# Shaping a minibinder for a DUF1330 protein

The target is a DUF1330 domain-containing protein from Pseudomonadota. The binding site spans a helix and nearby strands and loops, and the binder is a helical miniprotein of 72 residues.

Target sequence: MLKQMFITAMLFVATMAYAETVRPAYYVAEFQPTDREGIKAYSAQVESTFKPYSGRFIVRGGEADVKEGFGVQGRLVIIKFDSLKQAQEWYNSSAYQKIIPIRQRSGNSRTYIVEGLPDNNSK

Starting binder: SLTEAEAKRRADRIIRNNLPPGDQEEAMKLFLRARRRYKKSGKIDPEDLKAFEDFFGDEPGSLEAMKRLVRA

Here is the predicted structure of the unmutated complex.
Amino acid sequence: MLKQMFITAMLFVATMAYAETVRPAYYVAEFQPTDREGIKAYSAQVESTFKPYSGRFIVRGGEADVKEGFGVQGRLVIIKFDSLKQAQEWYNSSAYQKIIPIRQRSGNSRTYIVEGLPDNNSK
Amino acid sequence: SLTEAEAKRRADRIIRNNLPPGDQEEAMKLFLRARRRYKKSGKIDPEDLKAFEDFFGDEPGSLEAMKRLVRA
Repeated sequence: MLKQMFITAMLFVATMAYAETVRPAYYVAEFQPTDREGIKAYSAQVESTFKPYSGRFIVRGGEADVKEGFGVQGRLVIIKFDSLKQAQEWYNSSAYQKIIPIRQRSGNSRTYIVEGLPDNNSK
Repeated sequence: SLTEAEAKRRADRIIRNNLPPGDQEEAMKLFLRARRRYKKSGKIDPEDLKAFEDFFGDEPGSLEAMKRLVRA
């Protein structure tokens, strides 16, 4: 009985510590299109490339209300991943690398991956 | 409801951010026409909706923001 209480408590603490150290990551892209038709092929495929790596859109070209400075250069896209490792593995995947040239020839972009703060359990 | 000036200002920002410079004037003309037609009929004209999808359909956030401004 006492041993079971210690084991349960240790598992609970370990679970909480693990959840607190898991940090999401964000692929951020500012994209100014120069070829409206050309980018459609990239846009139609990109989600299938990041879903296997936990990716999901959280911002996809929504209206930006600029308060100070120059704001977003073009449209803003943010893809959230469960971890920095998954975001990096997605970016380097053969599936994503195959479609990058379509984006690069269809407009101007600034892109980066940034690690976030820990969040509540992701589901 | 939005004033005409505020609706135009917000649409211009979305257009400048989401379309190549060469498409921006035509998209603004579409927005103003679609808004005028909406005010008369209470719905977005199917021709105007198809044109919005051609301009903005690859980014759902932009498409929906434009449609909301037409109706605002």

On the target, the site offers positive charges at Arg36, Lys40, Arg60 and Arg75, negative ones at Glu37 and Glu63, and exposed backbone around Gly61. All structures and outcomes here are computed rather than measured, with each change judged by how a structure prediction model scores the interface.

## 1. Pro20Arg

Q: The binder's Pro20 sits in a loop against target Pro33, Thr34 and Arg36. What does Pro20Arg do?

A: Computed binding goes down sharply, and the mutant cannot be placed reliably on the target. Losing proline's rigidity may matter, as may bringing a positive charge near Arg36.

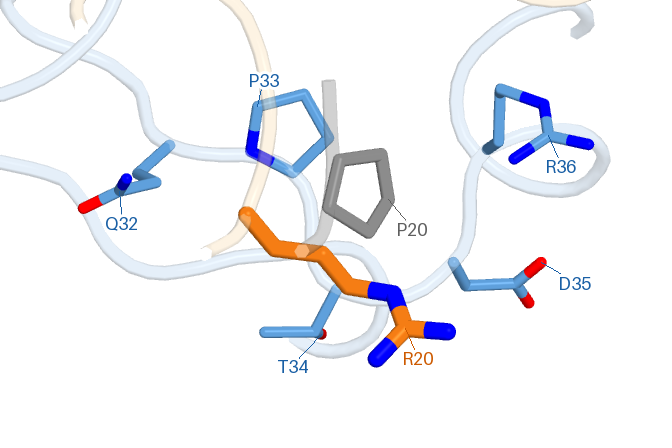
Pro20Arg beside target residues Gln32 to Arg36, with the old side chain gray, the new one orange and the target's residues blue. These views use one predicted model apiece and draw its polar contacts as dashes; the text goes by what most predictions agree on, which may be fewer bonds.

## 2. Asn17Thr

Q: In the binder's first helix, Asn17 rests on target Gly74 and forms a backbone-to-backbone hydrogen bond with Arg75. How does Asn17Thr fare?

A: It is inferior to the start by the score. Threonine keeps those contacts, and binder Arg13 gains a salt bridge to target Asp65. However, hydrogen bonds from binder Asn18 to Arg75 and binder Ser62 to Gly61 disappear, suggesting an unfavorable shift in fit.

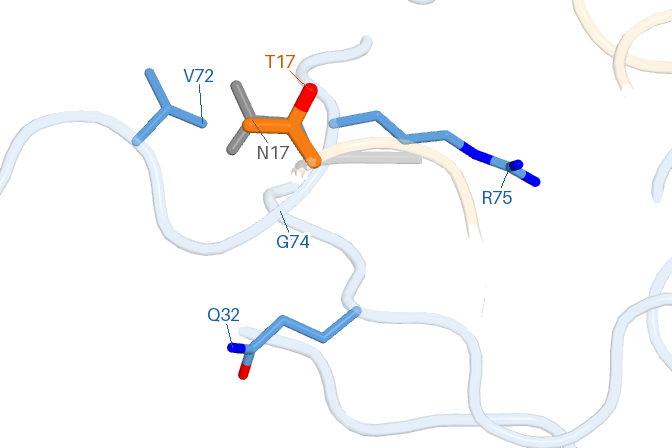
Asn17Thr with target Gln32, Val72, Gly74 and Arg75.

## 3. Pro20Asn

Q: What if Pro20Asn puts a small polar residue where proline meets target Pro33, Thr34 and Arg36?

A: Computed binding goes down, again without a trustworthy arrangement of the complex. Asparagine is neutral, so charge cannot explain both results here. Proline's ring probably shapes the loop to fit.

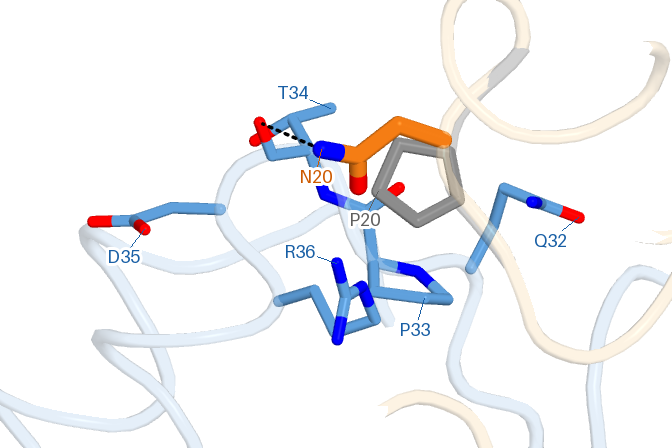
Pro20Asn alongside target residues Gln32 to Arg36.

## 4. Asp23Ala

Q: Asp23, in the binder's second helix, lies against target Arg36 and forms a salt bridge with it. What follows from Asp23Ala?

A: The mutant is inferior by the score. Alanine only grazes Arg36, and a new hydrogen bond from binder Arg16's backbone to target Gln32 apparently cannot replace the charge pair.

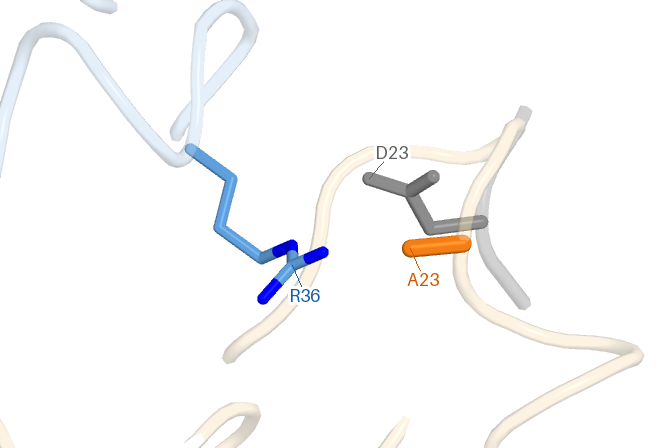
Asp23Ala next to target Arg36.

## 5. Arg10Val + Arg16Val

Q: In the binder's first helix, Arg10 forms a salt bridge with target Glu63, while Arg16 has no lasting target partner. What does Arg10Val + Arg16Val do?

A: Computed binding goes down, so the start remains the best design so far. The mutant's placement is uncertain. Losing the salt bridge is a plausible cause, but the substitutions cannot be judged separately.

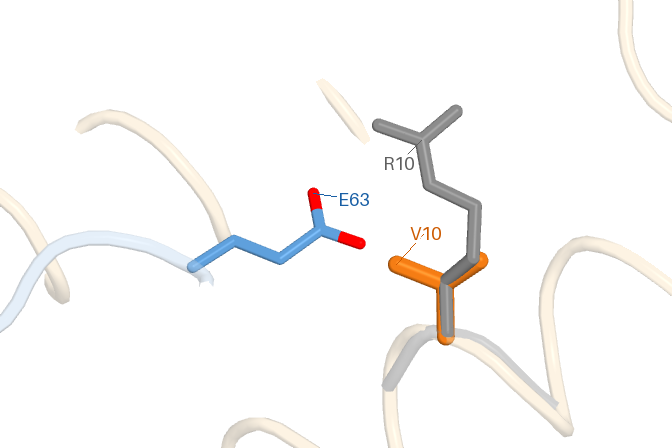
Arg10Val with target Glu63.

## 6. Asn18Asp

Q: Binder Asn18, also in the first helix, leans on target Arg75 and hydrogen-bonds to it through its own backbone. How does Asn18Asp compare?

A: Computed binding goes up, making this the best design so far. Aspartate keeps the same contacts, and its negative charge probably suits Arg75. Elsewhere, binder Ser62 trades its hydrogen bonding from target Gly61 to Gly62, and binder Arg13 loses its salt bridge to Glu63.

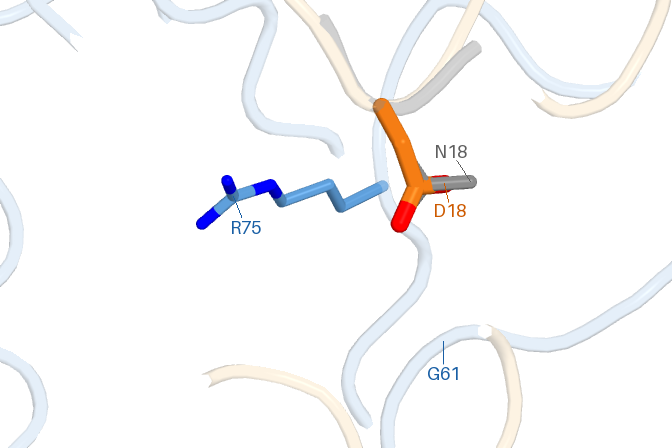
Asn18Asp near target Gly61 and Arg75.

## 7. Phe55Tyr + Lys67Leu

Q: Phe55, in the binder's third helix, presses against target Arg36. Lys67, in the fourth, makes no consistent target contact. What comes of Phe55Tyr + Lys67Leu?

A: The pair is superior by the score, and both join Asp18 in the design. Tyrosine still meets Arg36 and leucine finds no steady partner, so the contacts explain neither the gain nor which substitution supplies it.

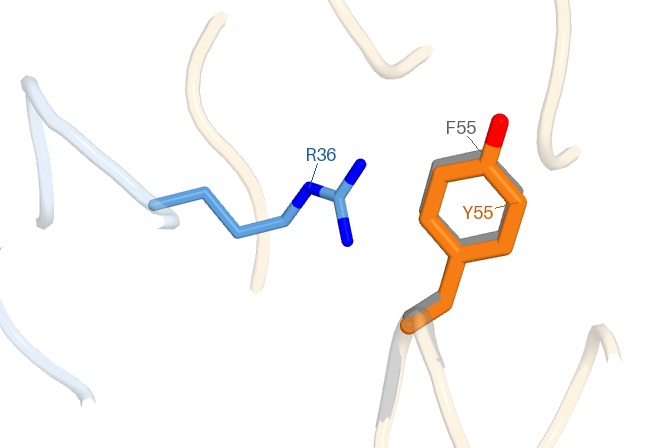
Phe55Tyr beside target Arg36.

## 8. Leu19Ile

Q: The binder's loop residue Leu19 only brushes target Pro33 and Arg36. Does Leu19Ile change anything?

A: Computed binding goes down, and leucine stays. Isoleucine's contact is just as light, but its branching near the backbone may shift its neighbors. Binder Asp23 stops packing against Arg36 and binder Glu59 loses a hydrogen bond to Gly61, which may outweigh gains such as a salt bridge from binder Asp18 to Arg75.

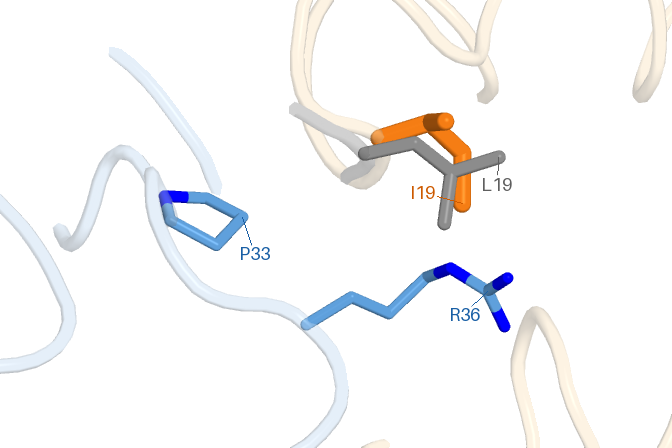
Leu19Ile with target Pro33 and Arg36.

## 9. Glu59Met

Q: In a later binder loop, Glu59 lies along target Arg60 and Arg75 and hydrogen-bonds to Gly61's backbone. What happens with Glu59Met?

A: Computed binding goes up, and Met59 is carried forward. It nestles against target Arg60, Gly61, Arg75 and Val77, while binder Asp58 gains a hydrogen bond to target Ser43 and a salt bridge to Arg75. Arginines have long hydrocarbon stems, which together with Val77 probably welcome a flexible nonpolar side chain.

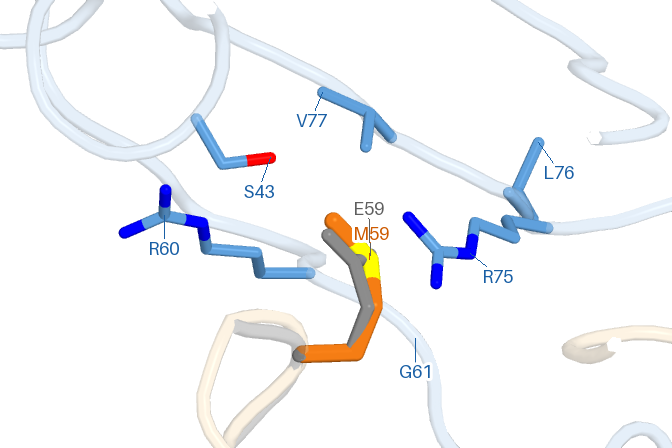
Glu59Met among target Ser43, Arg60, Gly61, Arg75, Leu76 and Val77.

## 10. Asp18Asn + Met59Val

Q: Binder Asp18 and Met59 both contact target Arg75, with Met59 also reaching Arg60, Gly61 and Val77. What is the effect of Asp18Asn + Met59Val?

A: By the score, it is far inferior to the best design so far. Valine reaches only Gly61 and Arg75, Asn18 retains just its backbone hydrogen bond, and binder Asp58 loses its salt bridge. A looser fit around Arg75 is the likely reason, and both substitutions may contribute.

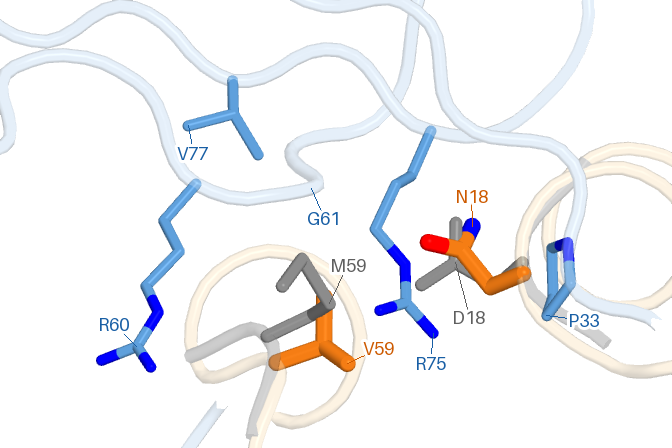
Asp18Asn + Met59Val with target Pro33, Arg60, Gly61, Arg75 and Val77.

## 11. Asp58Gly

Q: The binder's loop residue Asp58 touches and hydrogen-bonds to target Ser43, pairs with Arg75's charge, and bonds to Arg60 through its backbone. How does Asp58Gly fare?

A: Computed binding goes down steeply. Of those contacts, only the backbone bond survives, and binder Asp54 loses its backbone hydrogen bond to target Lys40. Glycine removes the side chain and probably loosens the loop as well.

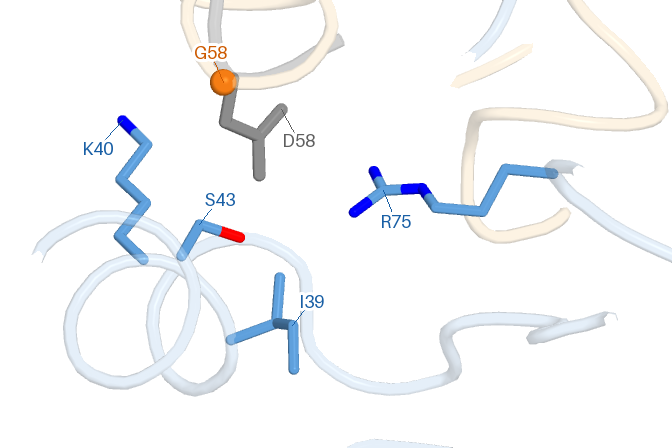
Asp58Gly near target Ile39, Lys40, Ser43 and Arg75.

## 12. Ser62Met

Q: Ser62, in the binder's fourth helix, hydrogen-bonds to the backbone of target Gly62. What does Ser62Met bring?

A: The result is inferior by the score. Methionine covers target Gly61 and Gly62 but lacks serine's hydroxyl. Binder Asn17 and Asp18 gain other contacts yet lose their backbone hydrogen bonds to Arg75, suggesting that the added bulk displaces the first helix.

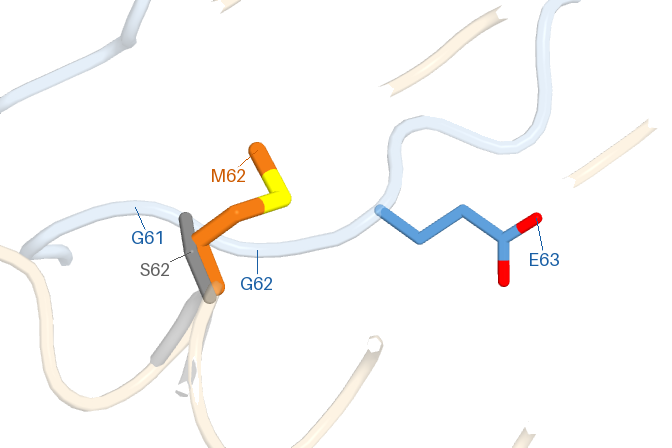
Ser62Met beside target Gly61, Gly62 and Glu63.

## 13. Asp54Lys

Q: Asp54, in the binder's third helix, makes salt bridges and backbone hydrogen bonds to target Arg36 and Lys40, but sits near the like-charged Glu37. What does reversing its charge with Asp54Lys do?

A: It sends computed binding down. Lysine keeps only the backbone bond to Arg36 and now puts a positive charge beside it. Pairing with the basic residues seems to matter more than avoiding Glu37.

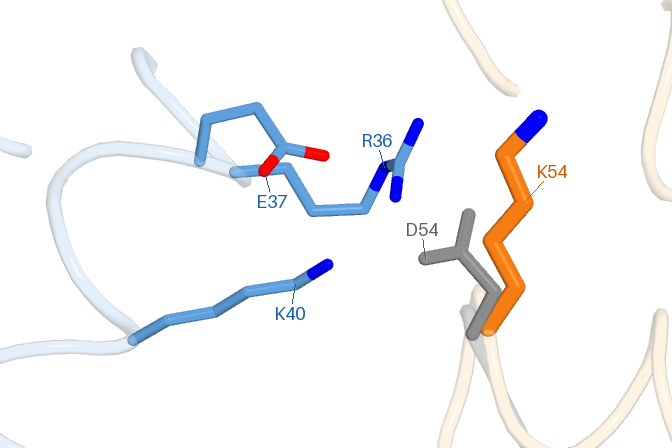
Asp54Lys with target Arg36, Glu37 and Lys40.

## 14. Ala65Lys

Q: Ala65, in the binder's fourth helix, scarcely reaches target Glu63. How does Ala65Lys turn out?

A: It is inferior by the score. Lysine settles against Glu63 and forms a salt bridge, and binder Arg13 gains contacts with target Glu63 and Asp65. These additions leave the decline unexplained.

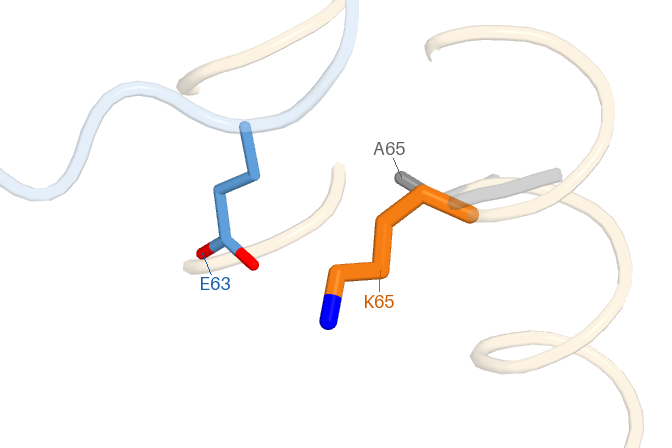
Ala65Lys next to target Glu63.

## 15. Leu19Met

Q: Binder Leu19 makes only glancing contact with target Pro33 and Arg36. What about Leu19Met?

A: Computed binding is essentially unchanged, so leucine is retained. Methionine lies more fully against Arg36, and binder Pro20 gains contact with target Asp35. Unlike isoleucine, leucine and methionine have no branch next to the backbone, which may suit this loop.

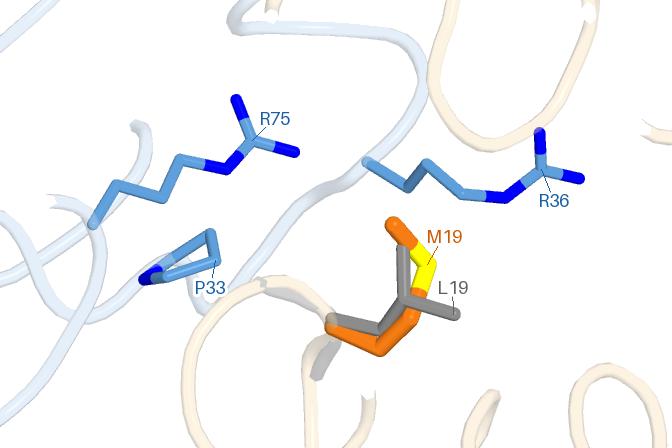
Leu19Met near target Pro33, Arg36 and Arg75.

## 16. Asp18Asn + Tyr55Phe

Q: Binder Asp18 touches and hydrogen-bonds to target Arg75, while binder Tyr55 rests on Arg36. What happens when Asp18Asn + Tyr55Phe restores both starting residues?

A: Computed binding goes down. Phenylalanine still meets Arg36, but Asn18 merely skims target Pro33, Gly61 and Arg75, and binder Ser62 switches back to Gly61. This fits the earlier benefit of Asp18, although the tyrosine's share remains unresolved.

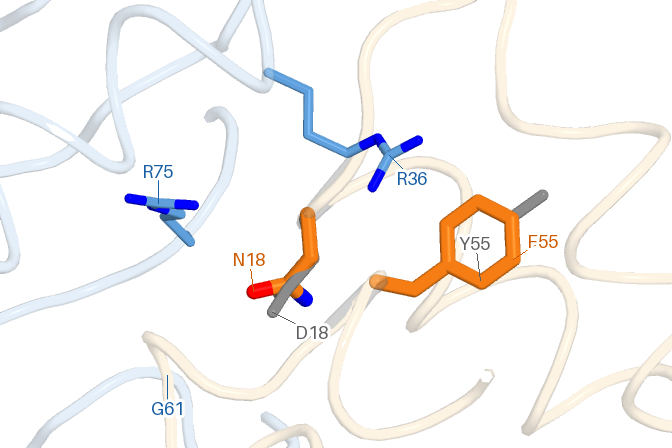
Asp18Asn + Tyr55Phe with target Arg36, Gly61 and Arg75.

## What this target wants

The best design overall is mutant 9, carrying Asn18Asp + Phe55Tyr + Glu59Met + Lys67Leu. It is far superior to the start by the score, and its interface is predicted with confidence.

Final binder: SLTEAEAKRRADRIIRNDLPPGDQEEAMKLFLRARRRYKKSGKIDPEDLKAFEDYFGDMPGSLEAMLRLVRA

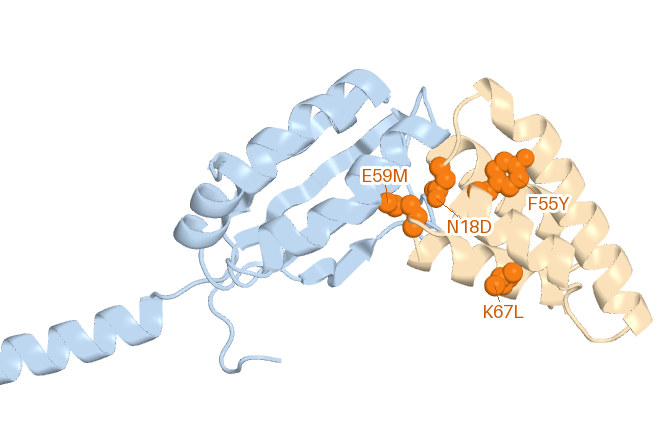
The final complex, with the target pale blue, the binder pale orange and side chains that differ from the start as orange spheres.

The predictions favor acidic binder residues facing the target's positive charges: Asp23 at Arg36, Asp54 at Arg36 and Lys40, and Asp18 and Asp58 around Arg75. Binder position 59 is the exception, where a long nonpolar methionine that reaches target Val77 is preferred to glutamate.

They also favor proline at binder position 20, leucine or methionine at 19, asparagine over threonine at 17, and a small hydrogen-bonding serine at 62. The final binder keeps Arg10 against target Glu63 and an aromatic ring at 55 against Arg36, though neither contribution is isolated, nor is that of its Leu67.

The changes to avoid, by these predictions, are removing or reversing those aspartate charges, replacing Pro20, placing isoleucine at 19, and putting methionine at 62 or lysine at 65. A new contact, even a salt bridge, does not by itself mean higher computed binding.